# Side-chain replacements in a minibinder against a bacterial acyl-CoA thioesterase

The target is a bacterial acyl-CoA thioesterase.

Target sequence: MVIKTSRVFPSDTNNHNTLFGGRLMTYIDDTASISASRHCRTGIVTASTDSVDFLQPIKNDHSVCLESYVASTGRSSMEIFVKVIAENLKNGERYLAATSFFTFVAIDDNGKT

Starting binder sequence: NRRRREARLRRTLRRMVVIALFMELDDEEVRRAMREMNEKRGRELKSEVKGNPILAKILELVARLMAEGTTDEEKKRIVAEIKRLLAQ

Here is the predicted structure of the unmutated complex.
Amino acid sequence: MVIKTSRVFPSDTNNHNTLFGGRLMTYIDDTASISASRHCRTGIVTASTDSVDFLQPIKNDHSVCLESYVASTGRSSMEIFVKVIAENLKNGERYLAATSFFTFVAIDDNGKT
Amino acid sequence: NRRRREARLRRTLRRMVVIALFMELDDEEVRRAMREMNEKRGRELKSEVKGNPILAKILELVARLMAEGTTDEEKKRIVAEIKRLLAQ
């Protein structure tokens, strides 16, 4: 399990004071890649992001907490589950903002699998 | 074409199992949201797994994993059965 917590700053938000989806995807990929790297201890590449469920927007004045887990493994592949939890920093309310699955592939020093 | 569809359905069902297992690590609000996400996906899949008894059974077992009142011992048995069915 890998955990990443970040604040949402106004500069990272859109006209509705919600975190840009592209910025969130960067957080998700970074967190997921650590889980994959820890599992295989080699170089990795992202093979696919084939499931992202955006459930609720993440507003400014919130923190985002990303939790990633190795969900399944193949010979050189790993499926990583990411849970995205937002917390209102003023009142402590928490909600599920997104879930995602990523597939990573382990590679050798030559970029081969 | 039928192989690709079945592979996609198996992957979706396996991911629903992952969600059902990891929802137990969270407080009630997050757990409820994860359950609702799986329930919506299950309704979407119901017609797609019709005619494939293995996949239909897995979908039923996922619903039992998430059901209130399912004991930890029952969950262990359900997970083992899902793993057996997915290996087929």

All structures and binding outcomes here come from computation, and none has been measured.

## Mutant 1: R11->Q, R15->K, V18->F

R11->Q, R15->K and V18->F together appear inconsequential for predicted binding. On the binder's first helix, K15 retains the arginine's salt bridges to target D50 and E79. F18, like the valine, rests against target A71, F81 and F101, while Q11 gives up only marginal contact. Preserved charge and hydrophobic contact may explain the tie. The starting design remains the incumbent.

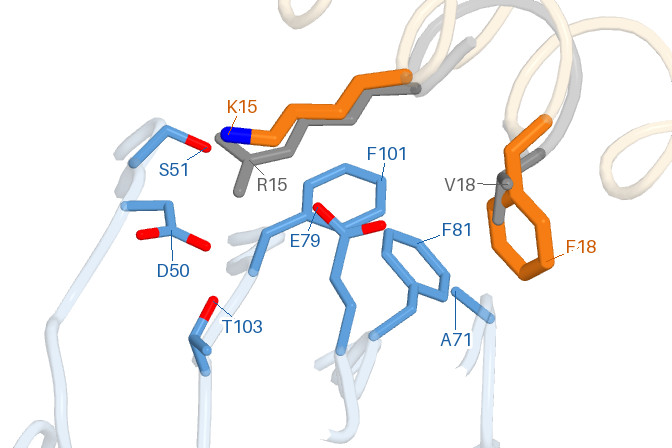
R15->K and V18->F near target D50, A71, E79, F81 and F101, with old side chains gray, new ones orange and target residues blue. Only one of the repeated predictions is pictured each time, with dashes for its possible hydrogen bonds; the description keeps to bonds found in a majority of the models.

## Mutant 2: D26->E, A33->E, M37->D

Assessed for binding, the D26->E, A33->E, M37->D mutant is predicted to be far weaker than the incumbent. It cannot be placed reliably on the target. In the incumbent, loop residue D26 forms a salt bridge with target K83. On the second helix, A33 touches target L96, and M37 lies against target D53, L55 and T99. Carboxylates probably suit these largely nonpolar contacts poorly, particularly beside the acidic D53. The mutant is dropped.

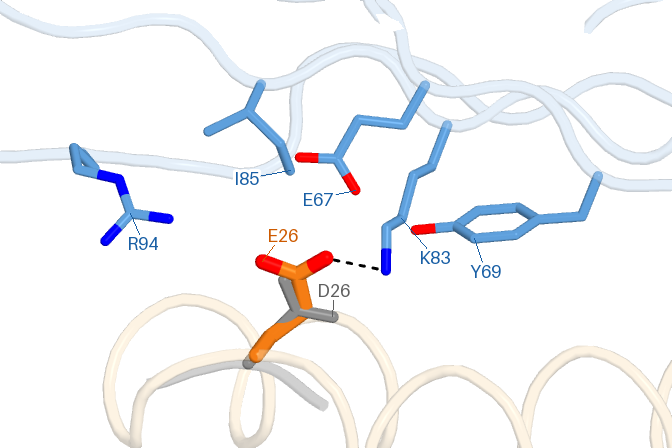
D26->E with target E67, Y69, K83, I85 and R94.

## Mutant 3: V17->M, F22->I, D27->Q

Note on V17->M, F22->I and D27->Q: predicted binding goes up. I22, on the first helix, keeps the phenylalanine's contacts with target Y69 and F81. Position 17 stays off the interface, and Q27 loses a salt bridge to target R94. Binder V30 gains target Y95, while V18 loses target F81 and M37 loses target D53. These contacts do not clearly explain the gain. All three replacements enter the new incumbent.

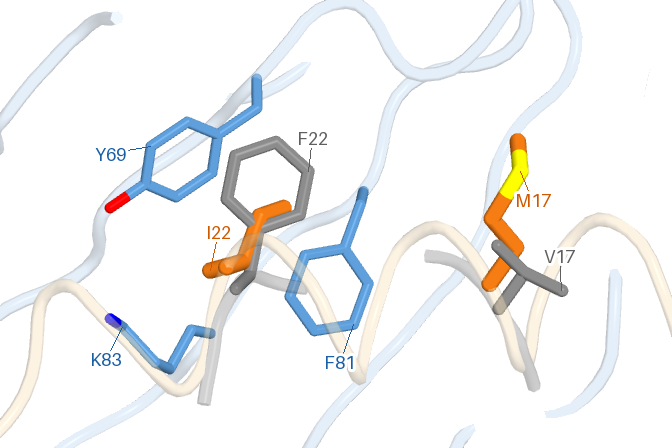
F22->I and V17->M, with target Y69, F81 and K83.

## Mutant 4: V18->L, I22->N, V30->L

Note: the combination V18->L, I22->N, V30->L is expected to weaken the complex greatly. L18 keeps target F101 but loses A71. L30, on the second helix, keeps target Y95 but loses I85. N22 sets a polar amide against target Y69 and F81, where a hydrocarbon used to sit. Binder L25 and D26 also lose close contact with target Y69 and K83, respectively. A poorer hydrophobic fit is the likely cause, and the incumbent stands.

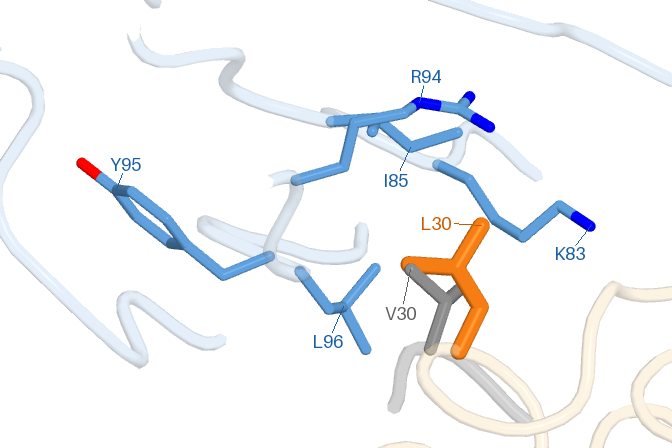
V30->L with target K83, I85, R94, Y95 and L96.

## Mutant 5: R15->L, V30->T, M37->I

With R15->L, V30->T and M37->I in place, the binder is predicted to fall far short of the incumbent. No dependable binding geometry emerges. Leucine cannot supply R15's polar contacts with target D50 and E79. Threonine brings a hydroxyl to where V30 meets target I85 and Y95, and isoleucine adds a branch near the backbone where M37 reaches target L55 and T99. Any of these could contribute, and none is kept.

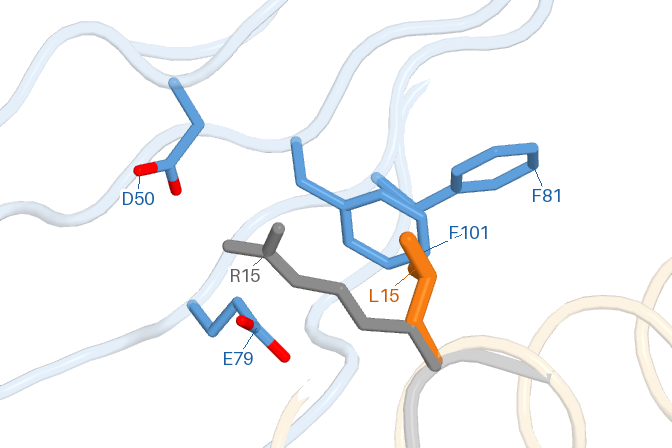
R15->L, superimposed on the earlier design's pose, with target D50, E79, F81 and F101.

## Mutant 6: R15->E, L25->E, V30->S

The R15->E, L25->E, V30->S mutant probably binds much worse, according to the prediction. Its position on the target is unresolved. E15 would face target D50 and E79 with a like charge, so repulsion is plausible. E25 replaces a leucine that touches target Y69, and S30 offers little nonpolar surface to target I85 and Y95. The incumbent is unchanged.

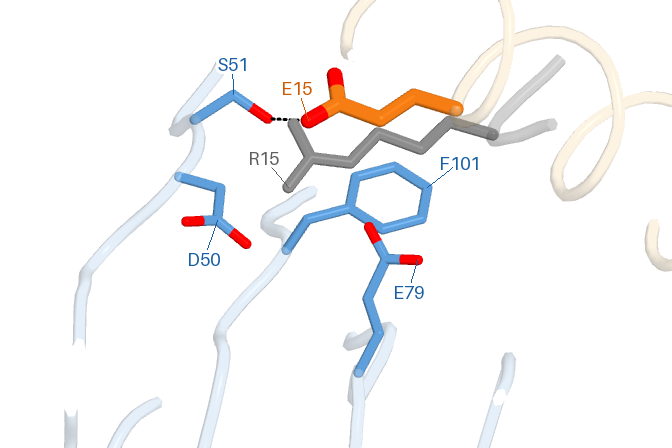
R15->E with target D50, S51, E79 and F101.

## Mutant 7: L25->I, D26->S, V30->K

L25->I, D26->S and V30->K together appear highly detrimental to predicted binding. The binder shifts, and I25 meets target L96 where the leucine met Y69. S26 loses the salt bridge to target K83, K30 leaves target I85 and Y95, and binder I19 comes away from target F81 and F101. A new hydrogen bond from binder E29 to the backbone of target L96 apparently cannot compensate. The mutant is discarded.

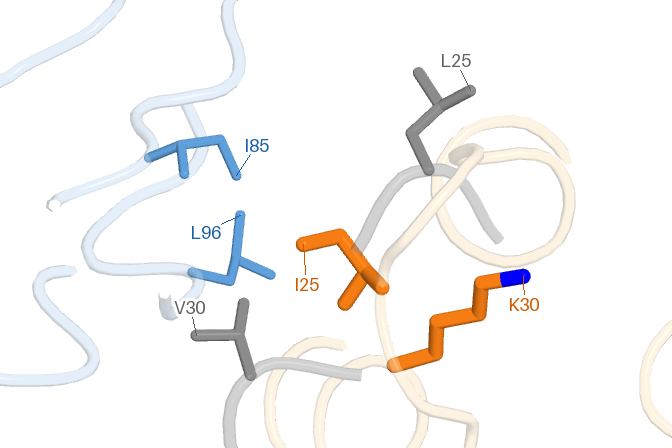
V30->K and L25->I, with the old binder superimposed on the mutant's pose, near target I85 and L96.

## Mutant 8: R14->P, V18->F, I19->L

For the R14->P, V18->F, I19->L mutant, computed binding is far weaker than the incumbent's. The modelled arrangement is too uncertain to show new contacts. Proline removes R14's salt bridge to target E79 and may distort the first helix. The other replacements reshape the surface that meets target A71, F81 and F101. F18 was tolerated in mutant 1, so its partners or the changed background are likelier explanations than its size alone. The incumbent stays.

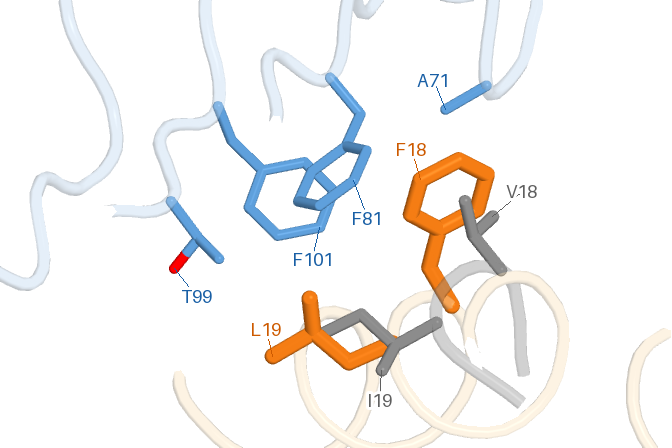
V18->F and I19->L with target A71, F81, T99 and F101.

## Mutant 9: D26->S, V30->Y, M37->E

Note on D26->S, V30->Y and M37->E: predicted binding drops sharply. The binder finds no convincing placement. Serine removes the charge that pairs with target K83, tyrosine may crowd the valine's site at target I85 and Y95, and glutamate brings a charge to the methionine's site at target L55 and T99. Their effects cannot be separated, and all are set aside.

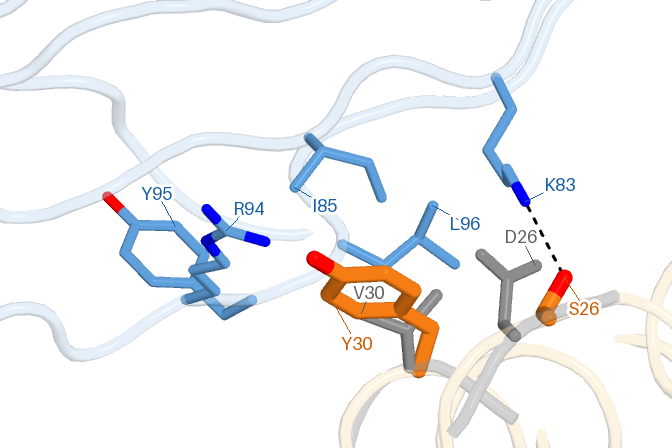
V30->Y and D26->S with target K83, I85, R94, Y95 and L96.

## Mutant 10: R14->I, V18->L, M34->V

Note: the set R14->I, V18->L, M34->V is expected to weaken the complex severely. No trustworthy interface is obtained. I14 cannot form the salt bridge to target E79, and L18 repeats a replacement that lost target A71 in mutant 4. On the second helix, valine may be too short to reach target F81 and K83 as M34 does. The incumbent holds.

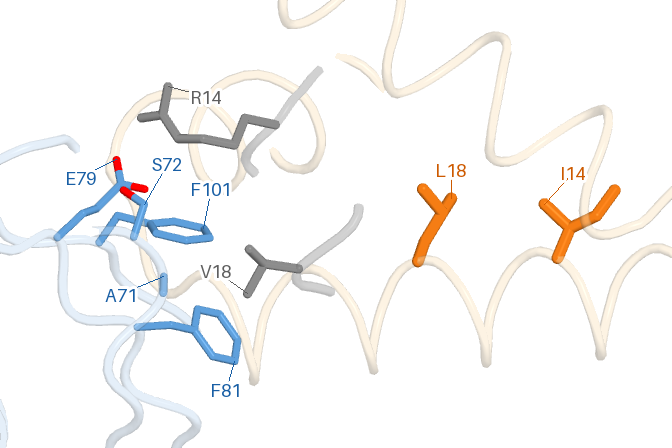
V18->L and R14->I, overlaid on the earlier design's pose, with target A71, S72, E79, F81 and F101.

## Mutant 11: I22->K, E29->D, M37->F

With I22->K, E29->D and M37->F in place, the binder is predicted to underperform the incumbent. K22 still lies against target Y69 and F81 and adds a backbone hydrogen bond with target K83, but its charge may suit this aromatic patch poorly. D29 only grazes target R94, where the glutamate sat near target E93. F37 keeps target L55 and trades T99 for D53. None is carried forward.

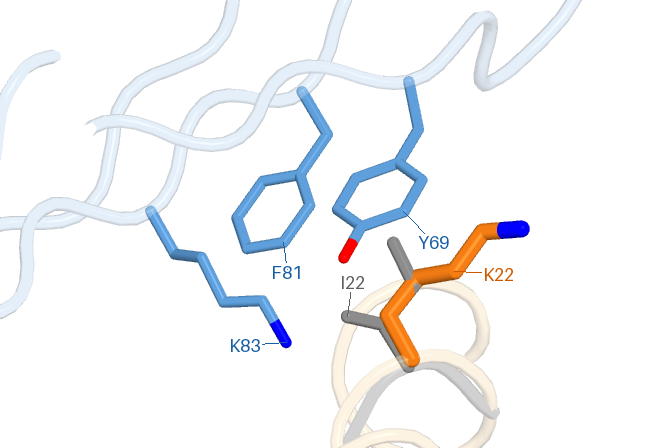
I22->K with target Y69, F81 and K83.

## Mutant 12: E29->Q, A33->M, M34->Y

The E29->Q, A33->M, M34->Y mutant probably binds worse, going by the model. Q29 sheds the charge near target E93 and hydrogen-bonds to the backbone of target R94. M33 keeps target L96 and adds Q56. However, Y34 leaves target F81 and K83 for L96, and binder D26 loses close contact with target K83. The losses around F81 and K83 may outweigh the additions. The incumbent is retained.

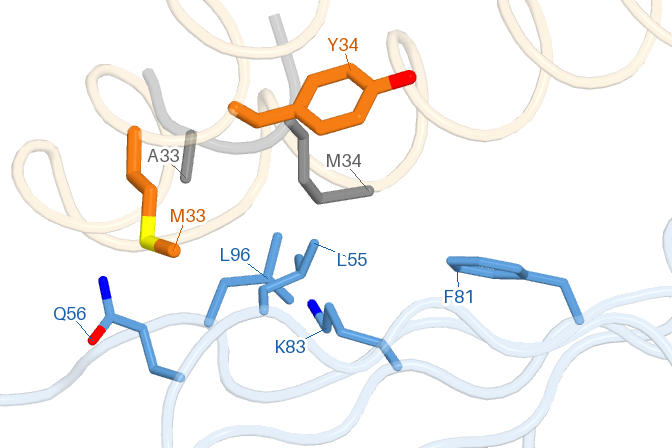
M34->Y and A33->M with target L55, Q56, F81, K83 and L96.

## Mutant 13: R15->H, V18->N, M34->T

R15->H, V18->N and M34->T together appear very harmful to predicted binding. The complex has no well-supported geometry. Histidine is shorter than arginine and usually neutral, so the salt bridges to target D50 and E79 would likely go. N18 and T34 put polar groups where hydrophobic side chains covered target A71, F101 and F81. No single replacement can be blamed, and the mutant is dropped.

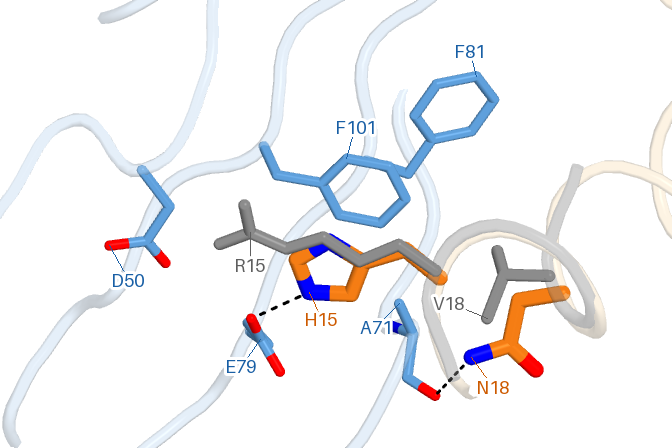
R15->H and V18->N with target D50, A71, E79, F81 and F101.

## Mutant 14: R14->E, R15->M, A33->T

When the R14->E, R15->M, A33->T mutant is assessed, its predicted binding is much weaker than the incumbent's. Where it would sit is unclear. Both arginines facing target E79 are gone, one exchanged for an acid and the other for a nonpolar chain, which probably leaves that acidic patch without a partner. T33 also adds bulk and polarity beside target L96. The incumbent remains.

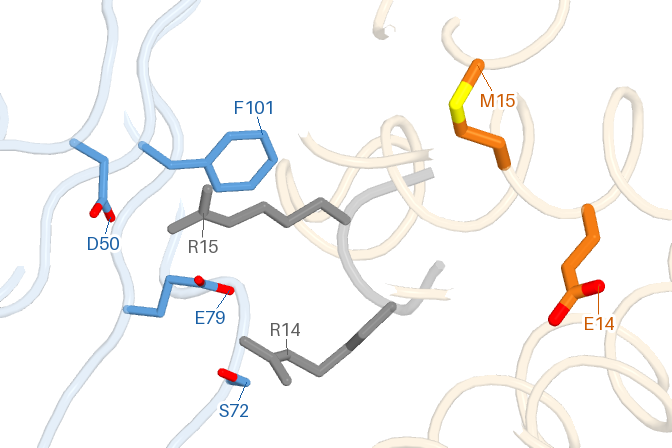
R15->M and R14->E, superimposed on the earlier design's pose, with target D50, S72, E79 and F101.

## Mutant 15: R14->Q, L25->P, E29->S

Note on R14->Q, L25->P and E29->S: predicted binding goes down. Q14 exchanges the salt bridge with target E79 for a hydrogen bond to the backbone of target A71. P25, at the end of the first helix, loses target Y69, while S29 hydrogen-bonds to the backbone of target R94. The new bonds may not repay the lost charge pair, though proline could also strain the backbone. The mutant is not kept.

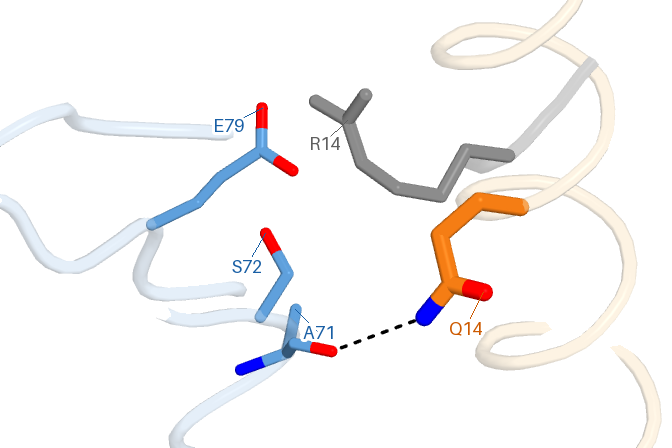
R14->Q with target A71, S72 and E79.

## Mutant 16: R15->H, E29->P, R41->K

Note: the combination R15->H, E29->P, R41->K is expected to strengthen the complex. H15 gives up the arginine's salt bridges but hydrogen-bonds to target E79 and stays against F101. P29, early in the second helix, removes a negative charge near target E93 and only brushes R94. K41 forms a salt bridge with target D53, which R41 no longer holds steadily in the incumbent. Histidine is thus tolerated here, suggesting that N18 or T34 drove the loss in mutant 13. This mutant becomes the incumbent.

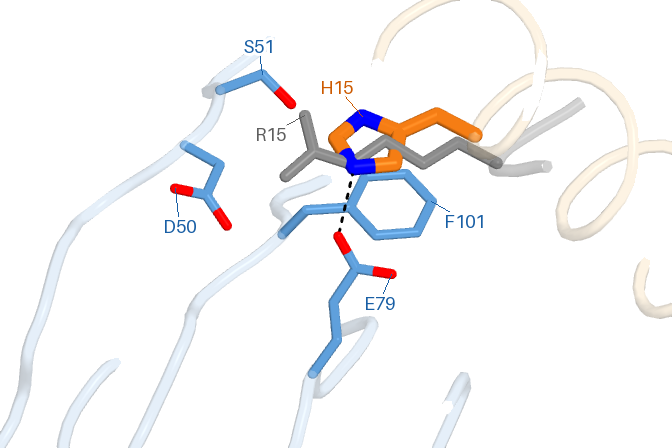
R15->H with target D50, S51, E79 and F101.

## Mutant 17: L25->G, M37->L, E48->R

With L25->G, M37->L and E48->R in place, the binder is predicted to outbind the incumbent. G25 gives up target Y69, L37 keeps target D53 and T99 but loses L55, and position 48 remains away from the target. Binder V30 also loses target L96. The contacts do not account for the gain, although glycine might ease the turn out of the first helix. All three replacements pass into the new incumbent.

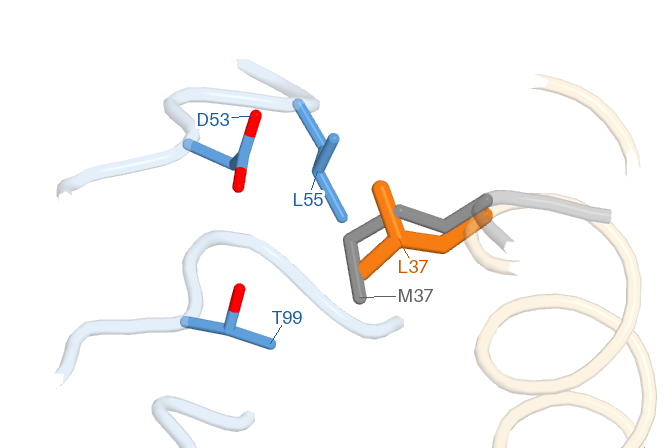
M37->L with target D53, L55 and T99.

## Mutant 18: I22->M, K41->R, A63->M

The I22->M, K41->R, A63->M mutant probably binds worse, as modelled. M22 still touches target Y69 and F81, R41 keeps the salt bridge to target D53, and position 63, on the third helix, remains off the interface. Binder V30 regains target L96. Nothing in these contacts explains the decline. The incumbent stands.

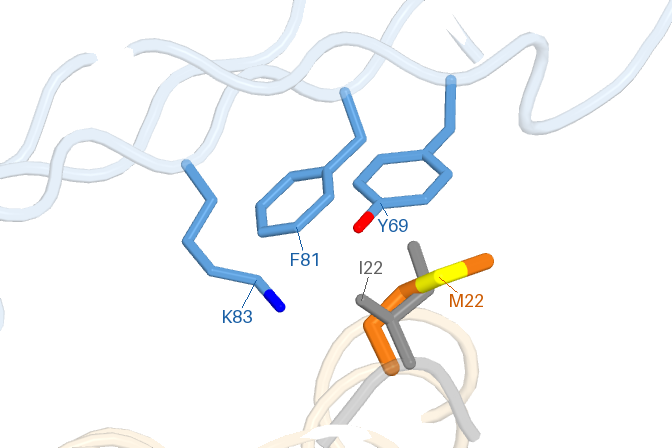
I22->M with target Y69, F81 and K83.

## The resulting design

The best design overall is mutant 17, which is predicted to bind far better than the starting design and has a confidently modelled interface. It carries R15->H, V17->M, F22->I, L25->G, D27->Q, E29->P, M37->L, R41->K and E48->R.

Final binder sequence: NRRRREARLRRTLRHMMVIALIMEGDQEPVRRAMRELNEKKGRELKSRVKGNPILAKILELVARLMAEGTTDEEKKRIVAEIKRLLAQ

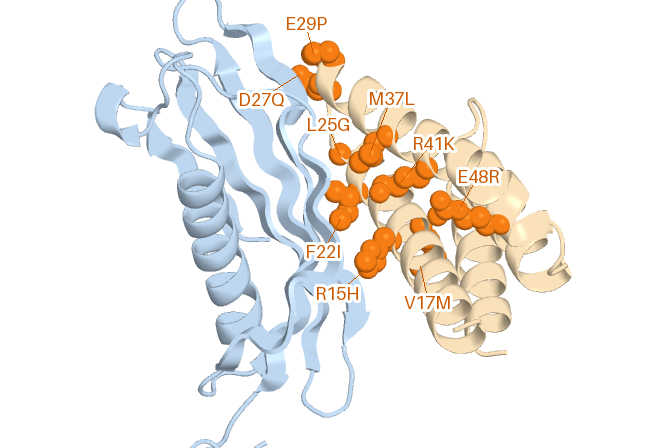
The whole final complex, with the target pale blue, the binder pale orange and side chains that differ from the start as orange spheres.

## What the predictions favor against this target

The predictions favor hydrophobic side chains from two helices laid across the target's strands. On the binder's first helix, V18, I19 and I22 cover target Y69, A71, F81 and F101. On the second, V30 meets target I85 and Y95, A33 meets L96, M34 spans F81, K83 and L96, and L37 reaches D53 and T99. Shape seems to matter as well as hydrophobicity, since every mutant that replaces V30, even with leucine, is predicted to bind far worse.

Around this core, the predictions favor polar partners matched to the target's charges. Binder R14 pairs with target E79, D26 with target K83, and K41 with target D53. Position 15 accepts arginine, lysine or histidine, each able to engage target E79 while touching F101. The starting contacts of binder L25 with target Y69 and binder D27 with target R94 appear dispensable.

The predictions disfavor acidic or nonpolar residues at binder positions 14 and 15, polar or charged residues in the hydrophobic core, and replacement of D26 or M34. Extra hydrogen bonds to the target's backbone do not by themselves signal better predicted binding. Because every mutant combines several replacements, these preferences are inferred from groups, and no single replacement's effect is established.